Engineer: A lone aspartate sits among hydrophobic side chains on the strands of this site. The target is proteasome assembly chaperone 3 from Baetidae mayflies, and the binder is a 90-residue minibinder.

Target: MIGRGKLSSRTTADVKLNSIMIDDSIEPTTVNKPTKKQENGVIFSKPINGLHTDFFINSYTDRYFIIITQTGSIGTLLSVEKDTTRVEKEVAEVYTIKVLLGKDEEDVHTAARFLAGQLDLPKPILFSFCVKDLGINVLKSILQTLKEHLN

Starting binder: DEEERSRLKFLLRILRQFAKALEKAAKRLKAQEDDDDNEERREILEEIAEILLKSGEEVKERLKEAGEDDSEADDIESMLRELIERLESL

Predicted starting complex, target first:
């Protein structure tokens, strides 16, 4: 065994070309799009409000896992679950937020509630936020980005 | 491909940080004695560890396809498997 990686038949250039062409070869939106998204993670980067932001998005049987970081660190990890409650004559949706790791600050609660409410996903969400400023313009940009990958 | 390799290495760093943070959380649970709240927290931590393990396996496969060294992904996978076993024994 040489002890080096397995680089004999594949180059990194092929991977880059595939990631660029993925949507065009299948995106005619007919036969292959109805196929359920695989449980594979989606990893990409884009600027959000001028700051480099990394995304990891995956859907598991019982929840979504979404990482949004501008620092390469995990930041605050929290779980968001929609609960149904009754307020007098109406049924209201309330989001229960549990901070599992990291600092429990109001801005991450507001961000999680906003994103979860707007995404309206059918399963709980596990968020990891390490974002410098969770203001409304940043949150709207994050929301649009997540919608492009989730529905 | 240089960009893809960077993204995979970034995700590995994140997974390692999560694994270490979960290990700290598990140690705190073991030091505490409250049964009801600690059982719920244990289940959530175990579920997170399993999610991270699956994500690490996906990263490992993508590294293999790119012909890259996957030894760091193996290390993270081992950390997460040991953590899950520890959490199940709490």
């Amino acid at each position: 065994m040489i002890g080096r990686g397995k680089l004999s038949s594949r180059t990194t250039a092929d991977v880059k070309l595939n990631s660029i062409m993925i949507d065009d070869s299948i995106e005619p939106t007919t036969v292959n799009k109805p196929t359920k998204k695989q449980e594979n993670g989606v990893i990409f980067s884009k600027p959000i409000n001028g700051l480099h932001t990394d995304f990891f998005i995956n859907s598991y049987t019982d929840r979504y896992f979404i990482i949004i970081t501008q620092t390469g660190s995990i930041g605050t990890l929290l779980s968001v679950e929609k609960d149904t409650t009754r307020v007098e004559k109406e049924v209201a949706e309330v989001y229960t937020i549990k901070v599992l790791l990291g600092k429990d600050e109001e801005d991450v609660h507001t961000a999680a509630r906003f994103l979860a409410g707007q995404l309206d996903l059918p399963k709980p969400i596990l968020f990891s936020f390490c974002v410098k400023d969770l203001g409304i313009n940043v949150l709207k940009s994050i929301l649009q980005t997540l919608k492009e990958h989730l529905n | 491909d240089e960009e893809e390799r960077s993204r995979l290495k970034f995700l590995l760093r994140i997974l390692r940080q999560f694994a270490k943070a979960l290990e700290k959380a598990a140690k705190r649970l073991k030091a505490q004695e409250d049964d009801d709240d600690n059982e719920e927290r244990r289940e959530i931590l175990e579920e997170i560890a399993e999610i991270l393990l699956k994500s690490g396996e996906e990263v490992k496969e993508r590294l293999k396809e790119a012909g890259e060294d996957d030894s760091e992904a193996d290390d993270i996978e081992s950390m997460l498997r040991e953590l899950i076993e520890r959490l199940e024994s709490l």

What kind of evidence do we have?

Analyst: Every structure and effect here comes from computation, with no experiment behind it. Each mutant is compared with the parent sequence, meaning the best design so far.

Engineer: Take Q to N at position 17, in the binder's first helix.

Analyst: The starting binder has no reliable pose, so Q17 has no contacts to assign. The mutant ranks about the same. The shorter amide leaves the placement just as uncertain, and Q17 stays.

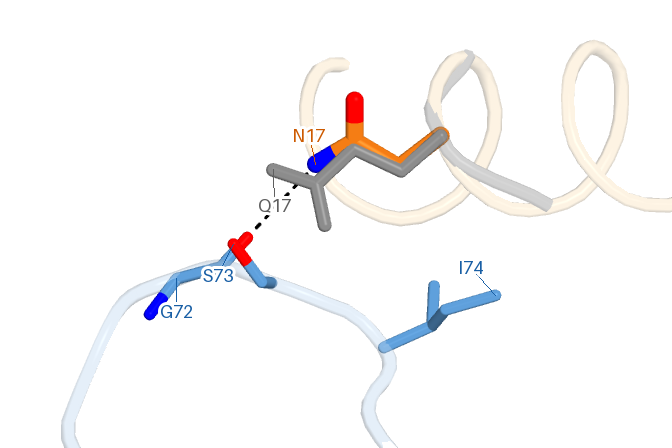
Q to N at position 17 near target G72, S73 and I74, with the old side chain gray, the new one orange and target residues blue. Dashes in these pictures mark polar contacts in a single prediction; a bond that most other predictions lack is treated as absent in the text.

Engineer: What about F to W at position 10, in the same helix?

Analyst: F10 likewise has no known partners. This mutation is predicted to boost binding greatly, and the mutant becomes the parent sequence. A defined pose appears, with W10 against target I43, D54, F56 and T69 and hydrogen-bonded to D54, that aspartate. The broad indole probably suits a patch that mixes hydrophobic and polar groups.

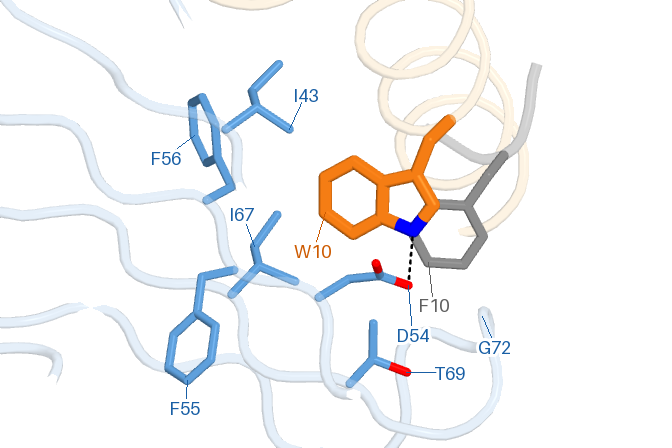
F to W at position 10, with target I43, D54, F56 and T69.

Engineer: And E to K at position 47, in the second helix?

Analyst: E47 forms a salt bridge with target R63, though it also lies near the like charge of target D62. The mutant ranks far worse and has no dependable pose. Reversing the charge likely turns attraction to R63 into repulsion, which D62 does not offset.

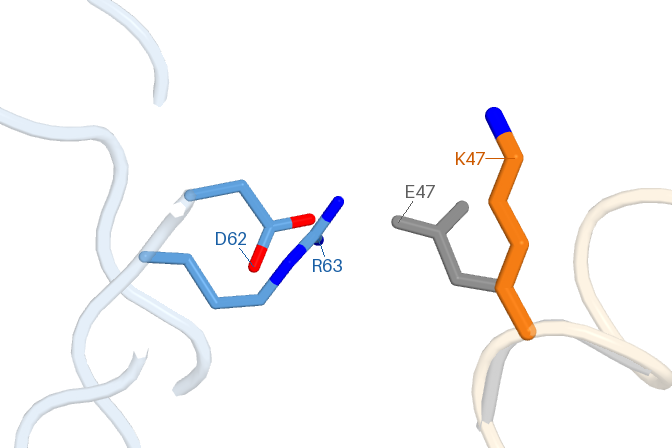
E to K at position 47, beside target D62 and R63.

Engineer: Suppose we combine R to G at position 7, L to F at 8, L to F at 22 and S to R at 55.

Analyst: Binder R7 rests on target I43, which L8 only grazes. L22 meets target L101, and S55 hydrogen-bonds to target Y60. Together the mutations are predicted to diminish binding sharply. The pose moves: G7 hardly reaches I43, F8 has no stable partner, F22 adds target L77, and R55 lies on target F56 without the Y60 bond. Losing that bond or placing glycine in a helix could hurt, but neither is isolated.

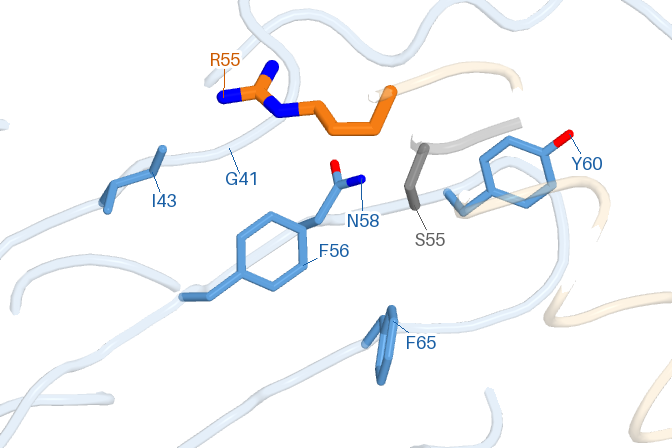
S to R at position 55, with target F56, N58 and Y60.

Engineer: How about W to N at position 10, F to M at 18, I to H at 51 and E to Y at 61?

Analyst: W10 holds the patch around target D54. F18 sits on target F65, I67, I74 and L77, I51 meets target Y60, R63 and F65, and E61 has no lasting contact. This mutant ranks much worse, and no trustworthy pose remains. Plausibly too much hydrophobic packing goes at once.

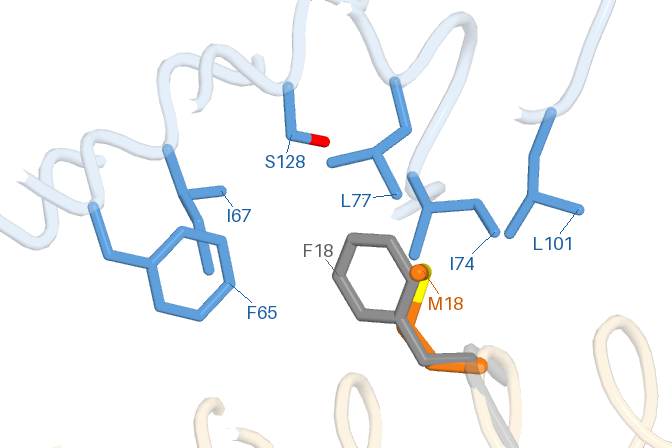
F to M at position 18, among target F65, I67, I74 and L77.

Engineer: What does S to T at position 55 do alone?

Analyst: S55 has its hydrogen bond to target Y60. Threonine is predicted to boost binding and joins the parent sequence. It keeps that bond and also packs against target F56, so the added methyl seems to fill space without sacrificing the hydroxyl. Elsewhere, binder I51 gains target L126 and binder R62 gains target N40.

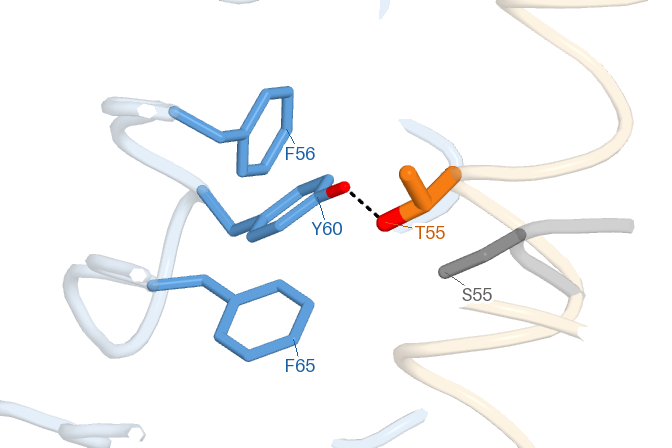
T replacing S at position 55, with target F56, Y60 and F65.

Engineer: Consider E to R at position 61.

Analyst: E61 has no consistent partner on the target. The ranking is essentially unchanged, so the parent sequence stands. The pose shifts and R61 just brushes target N40, suggesting that charge matters little at this edge.

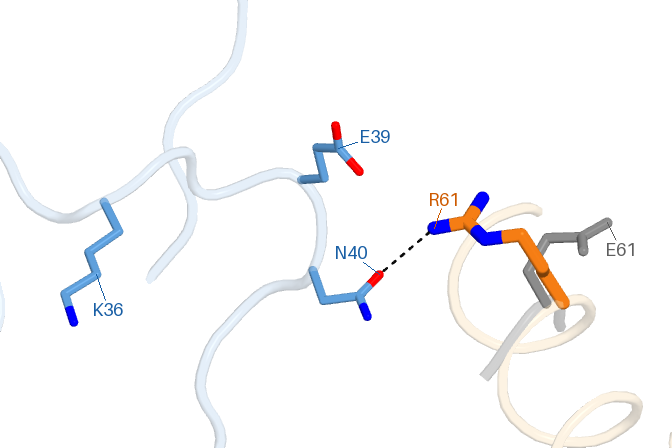
E to R at position 61, near target K36, E39 and N40.

Engineer: Next is W to Q at position 10, L to F at 52, E to Q at 58 and E to S at 61.

Analyst: W10 now covers target I43, D54, F55 and F56, still bonded to D54. L52 touches target F65, E58 lies against target N40 and hydrogen-bonds to target N58, and E61 is free. The mutant ranks worse. Q10 keeps the D54 bond but loses the packing, F52 adds target L77, Q58 makes only glancing contacts, and S61 stays free. The hydrogen bond may be no substitute for the ring, though the other mutations cloud that inference.

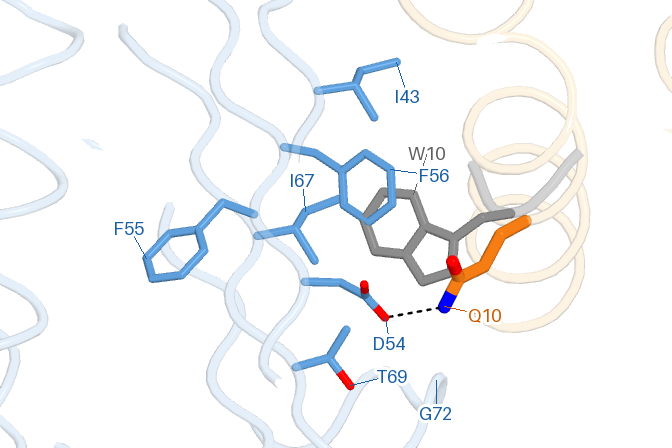
W to Q at position 10, with target I43, D54, F55 and F56.

Engineer: And I to L at position 14, in the first helix?

Analyst: I14 leans on target I74. The swap is predicted to diminish binding. L14 touches target I67 and S73 as well as I74, but binder W10 loses its bond to D54. Leucine's different branching may disturb its neighbor, although the contacts alone do not settle the cause.

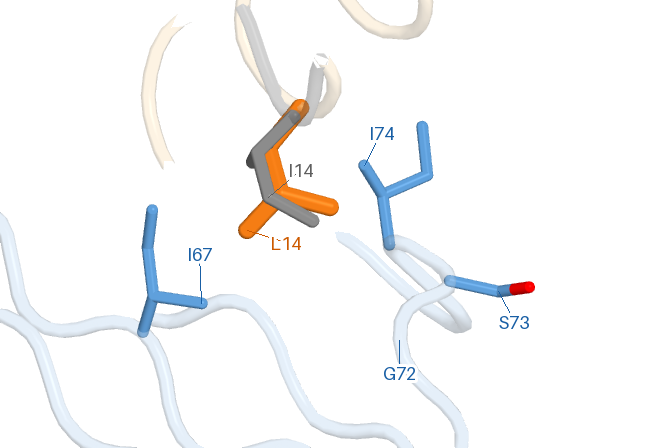
I to L at position 14, with target I67, S73 and I74.

Engineer: What happens with W to R at position 10, I to W at 14, F to I at 18 and E to N at 50?

Analyst: W10 and I14 start as just described, F18 lies on target F65, I74 and L77, and E50 has no regular contact. Predicted binding is greatly diminished. In a shifted pose, R10 forms a salt bridge with target D54, while W14 takes over much of the old tryptophan patch. I18 loses L77, and N50 remains uninvolved. Apparently a relocated ring and a salt bridge cannot make up for the original arrangement.

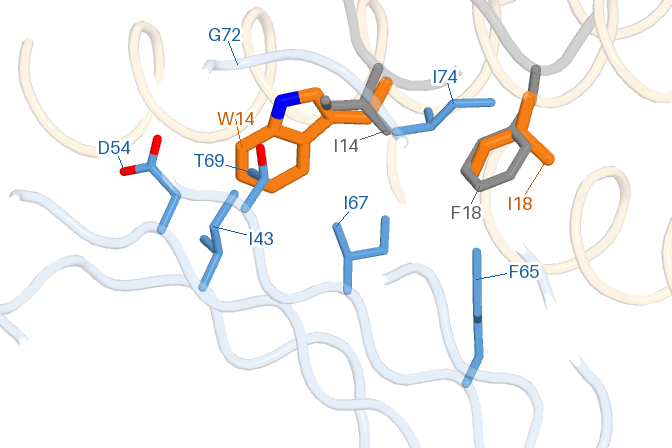
I to W at position 14 and F to I at 18, with target I43, D54, F65, I67, T69 and I74.

Engineer: How does R to Y at position 7 fare?

Analyst: R7 lies against target I43. Tyrosine ranks far worse. It keeps I43 and adds target F44, but the pose moves. The stiff ring may fit less easily than arginine's flexible chain, though the contacts offer no clear explanation.

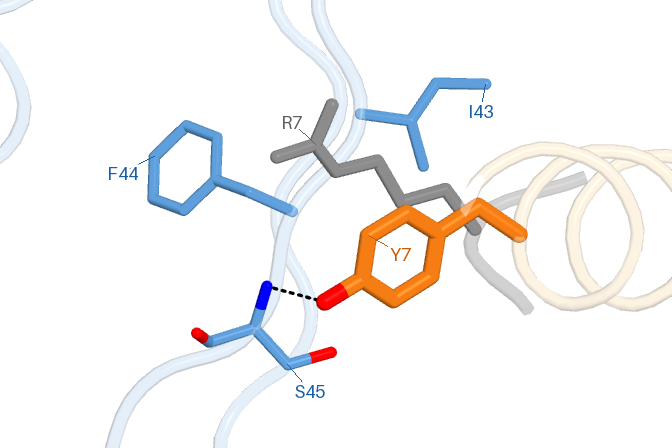
R to Y at position 7, beside target I43, F44 and S45.

Engineer: Then I to A at position 14?

Analyst: Again, I14's partner is target I74. A large loss of binding is predicted. Alanine scarcely reaches I74 and the binder repositions, giving up the W10 bond to target D54 and contacts with target L126 and N40. This position probably needs enough bulk to support the helix.

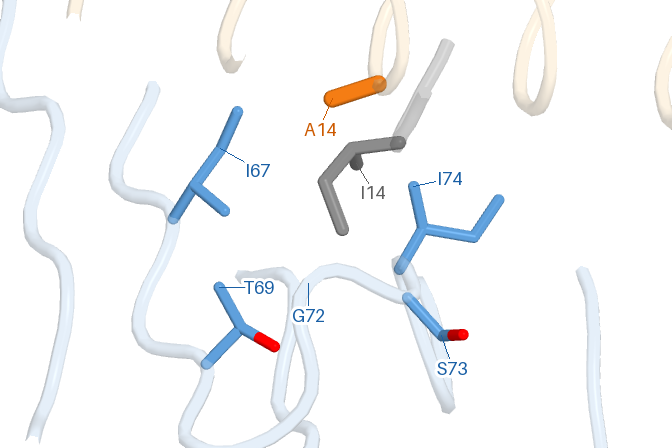
I to A at position 14, with target I67, T69 and I74.

Engineer: Take I to M at position 14, I to T at 48, K to A at 54 and E to Q at 58.

Analyst: I14 touches target I74, I48 meets target L77 and L100, K54 lies on target Y60, and E58 engages target N40 and N58. The mutant ranks better and becomes the parent sequence. M14 spans target I67, T69 and I74. T48 makes only faint contacts, A54 retains Y60, and Q58 hydrogen-bonds to the backbone of target E39 and G41. Binder W10 and F18 gain target I67, and A21 gains target L101.

Flexible methionine may fit where leucine does not, but no single mutation can take the credit. W10 also loses its D54 bond here, so that bond appears dispensable.

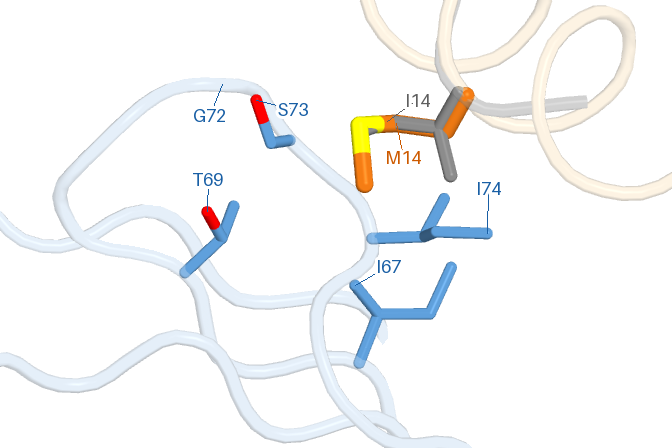
I to M at position 14, with target I67, T69 and I74.

Engineer: What about L to F at position 8, I to T at 51, L to R at 52 and Q to M at 58?

Analyst: L8 skims target I43, I51 sits among target Y60, R63, F65 and L126, L52 meets F65, and Q58 has its backbone bonds. The set is predicted to diminish binding severely, leaving no credible pose. Polar and charged groups beside F65 are plausible culprits, though not tested separately.

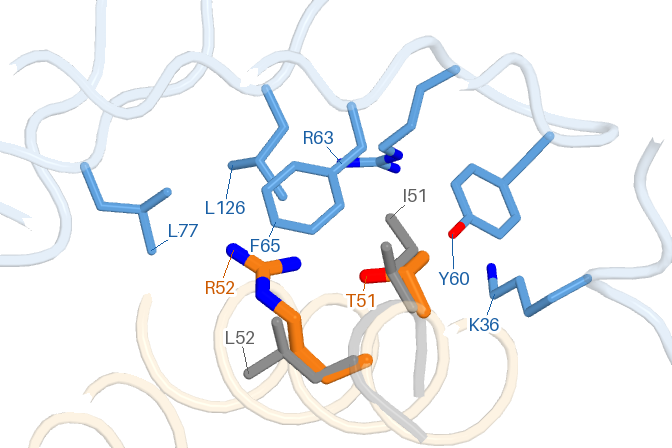
I to T at position 51 and L to R at 52, with target Y60, R63, F65 and L126.

Engineer: And Q to N at position 58?

Analyst: Q58 bonds to the backbone of target E39 and G41. The mutant ranks about level, and glutamine stays. The shorter amide loses those bonds and only lightly touches target E39, N40, N58 and Y60, so the bonds probably contribute little.

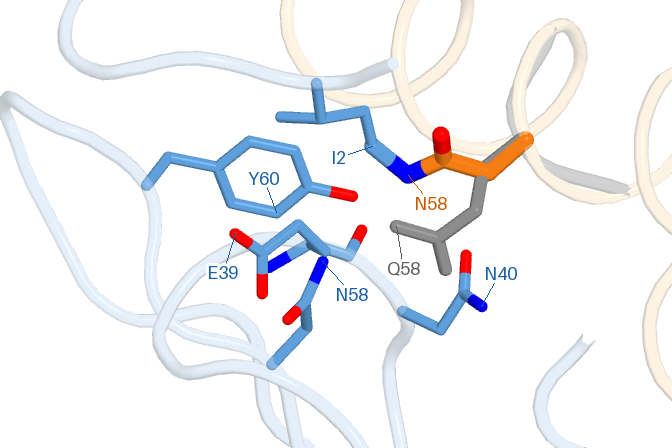
Q to N at position 58, near target E39, N40, N58 and Y60.

Engineer: Which design comes out best overall?

Analyst: The one carrying W10, M14, T48, A54, T55 and Q58. It ranks far better than the start, and its predicted interface is confident.

Final binder: DEEERSRLKWLLRMLRQFAKALEKAAKRLKAQEDDDDNEERREILEETAEILLATGEQVKERLKEAGEDDSEADDIESMLRELIERLESL

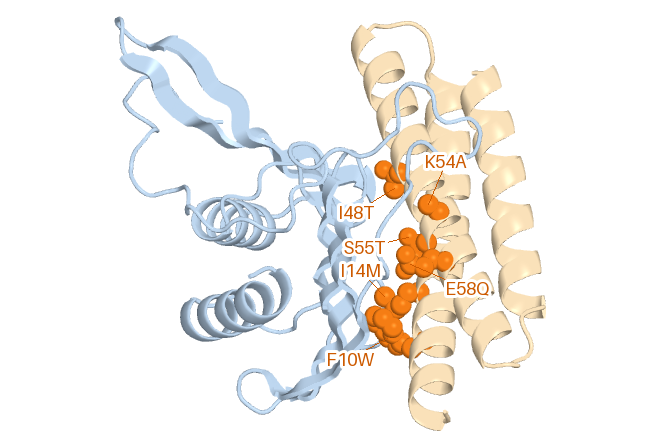
The final complex, with the target pale blue, the binder pale orange and side chains changed from the start as orange spheres.

Engineer: So what does this target want from a binder?

Analyst: The predictions favor hydrophobic packing from two helices. In the first, that means tryptophan at 10 over target I43, D54 and F56, a sizeable flexible residue such as methionine at 14 by target I67 and I74, and phenylalanine at 18 by target F65 and L77. In the second, they favor glutamate at 47 for target R63, hydrophobic residues at 51 and 52 against F65, and threonine at 55 for target F56 and Y60. The support for positions 18, 51 and 52, and for methionine, comes from combined mutations. Positions 58 and 61 look more tolerant.

They disfavor lysine at 47, tyrosine in place of arginine at 7, alanine or leucine at 14 and, less certainly, trading the hydrophobic anchors for polar side chains, even ones that bond to target D54.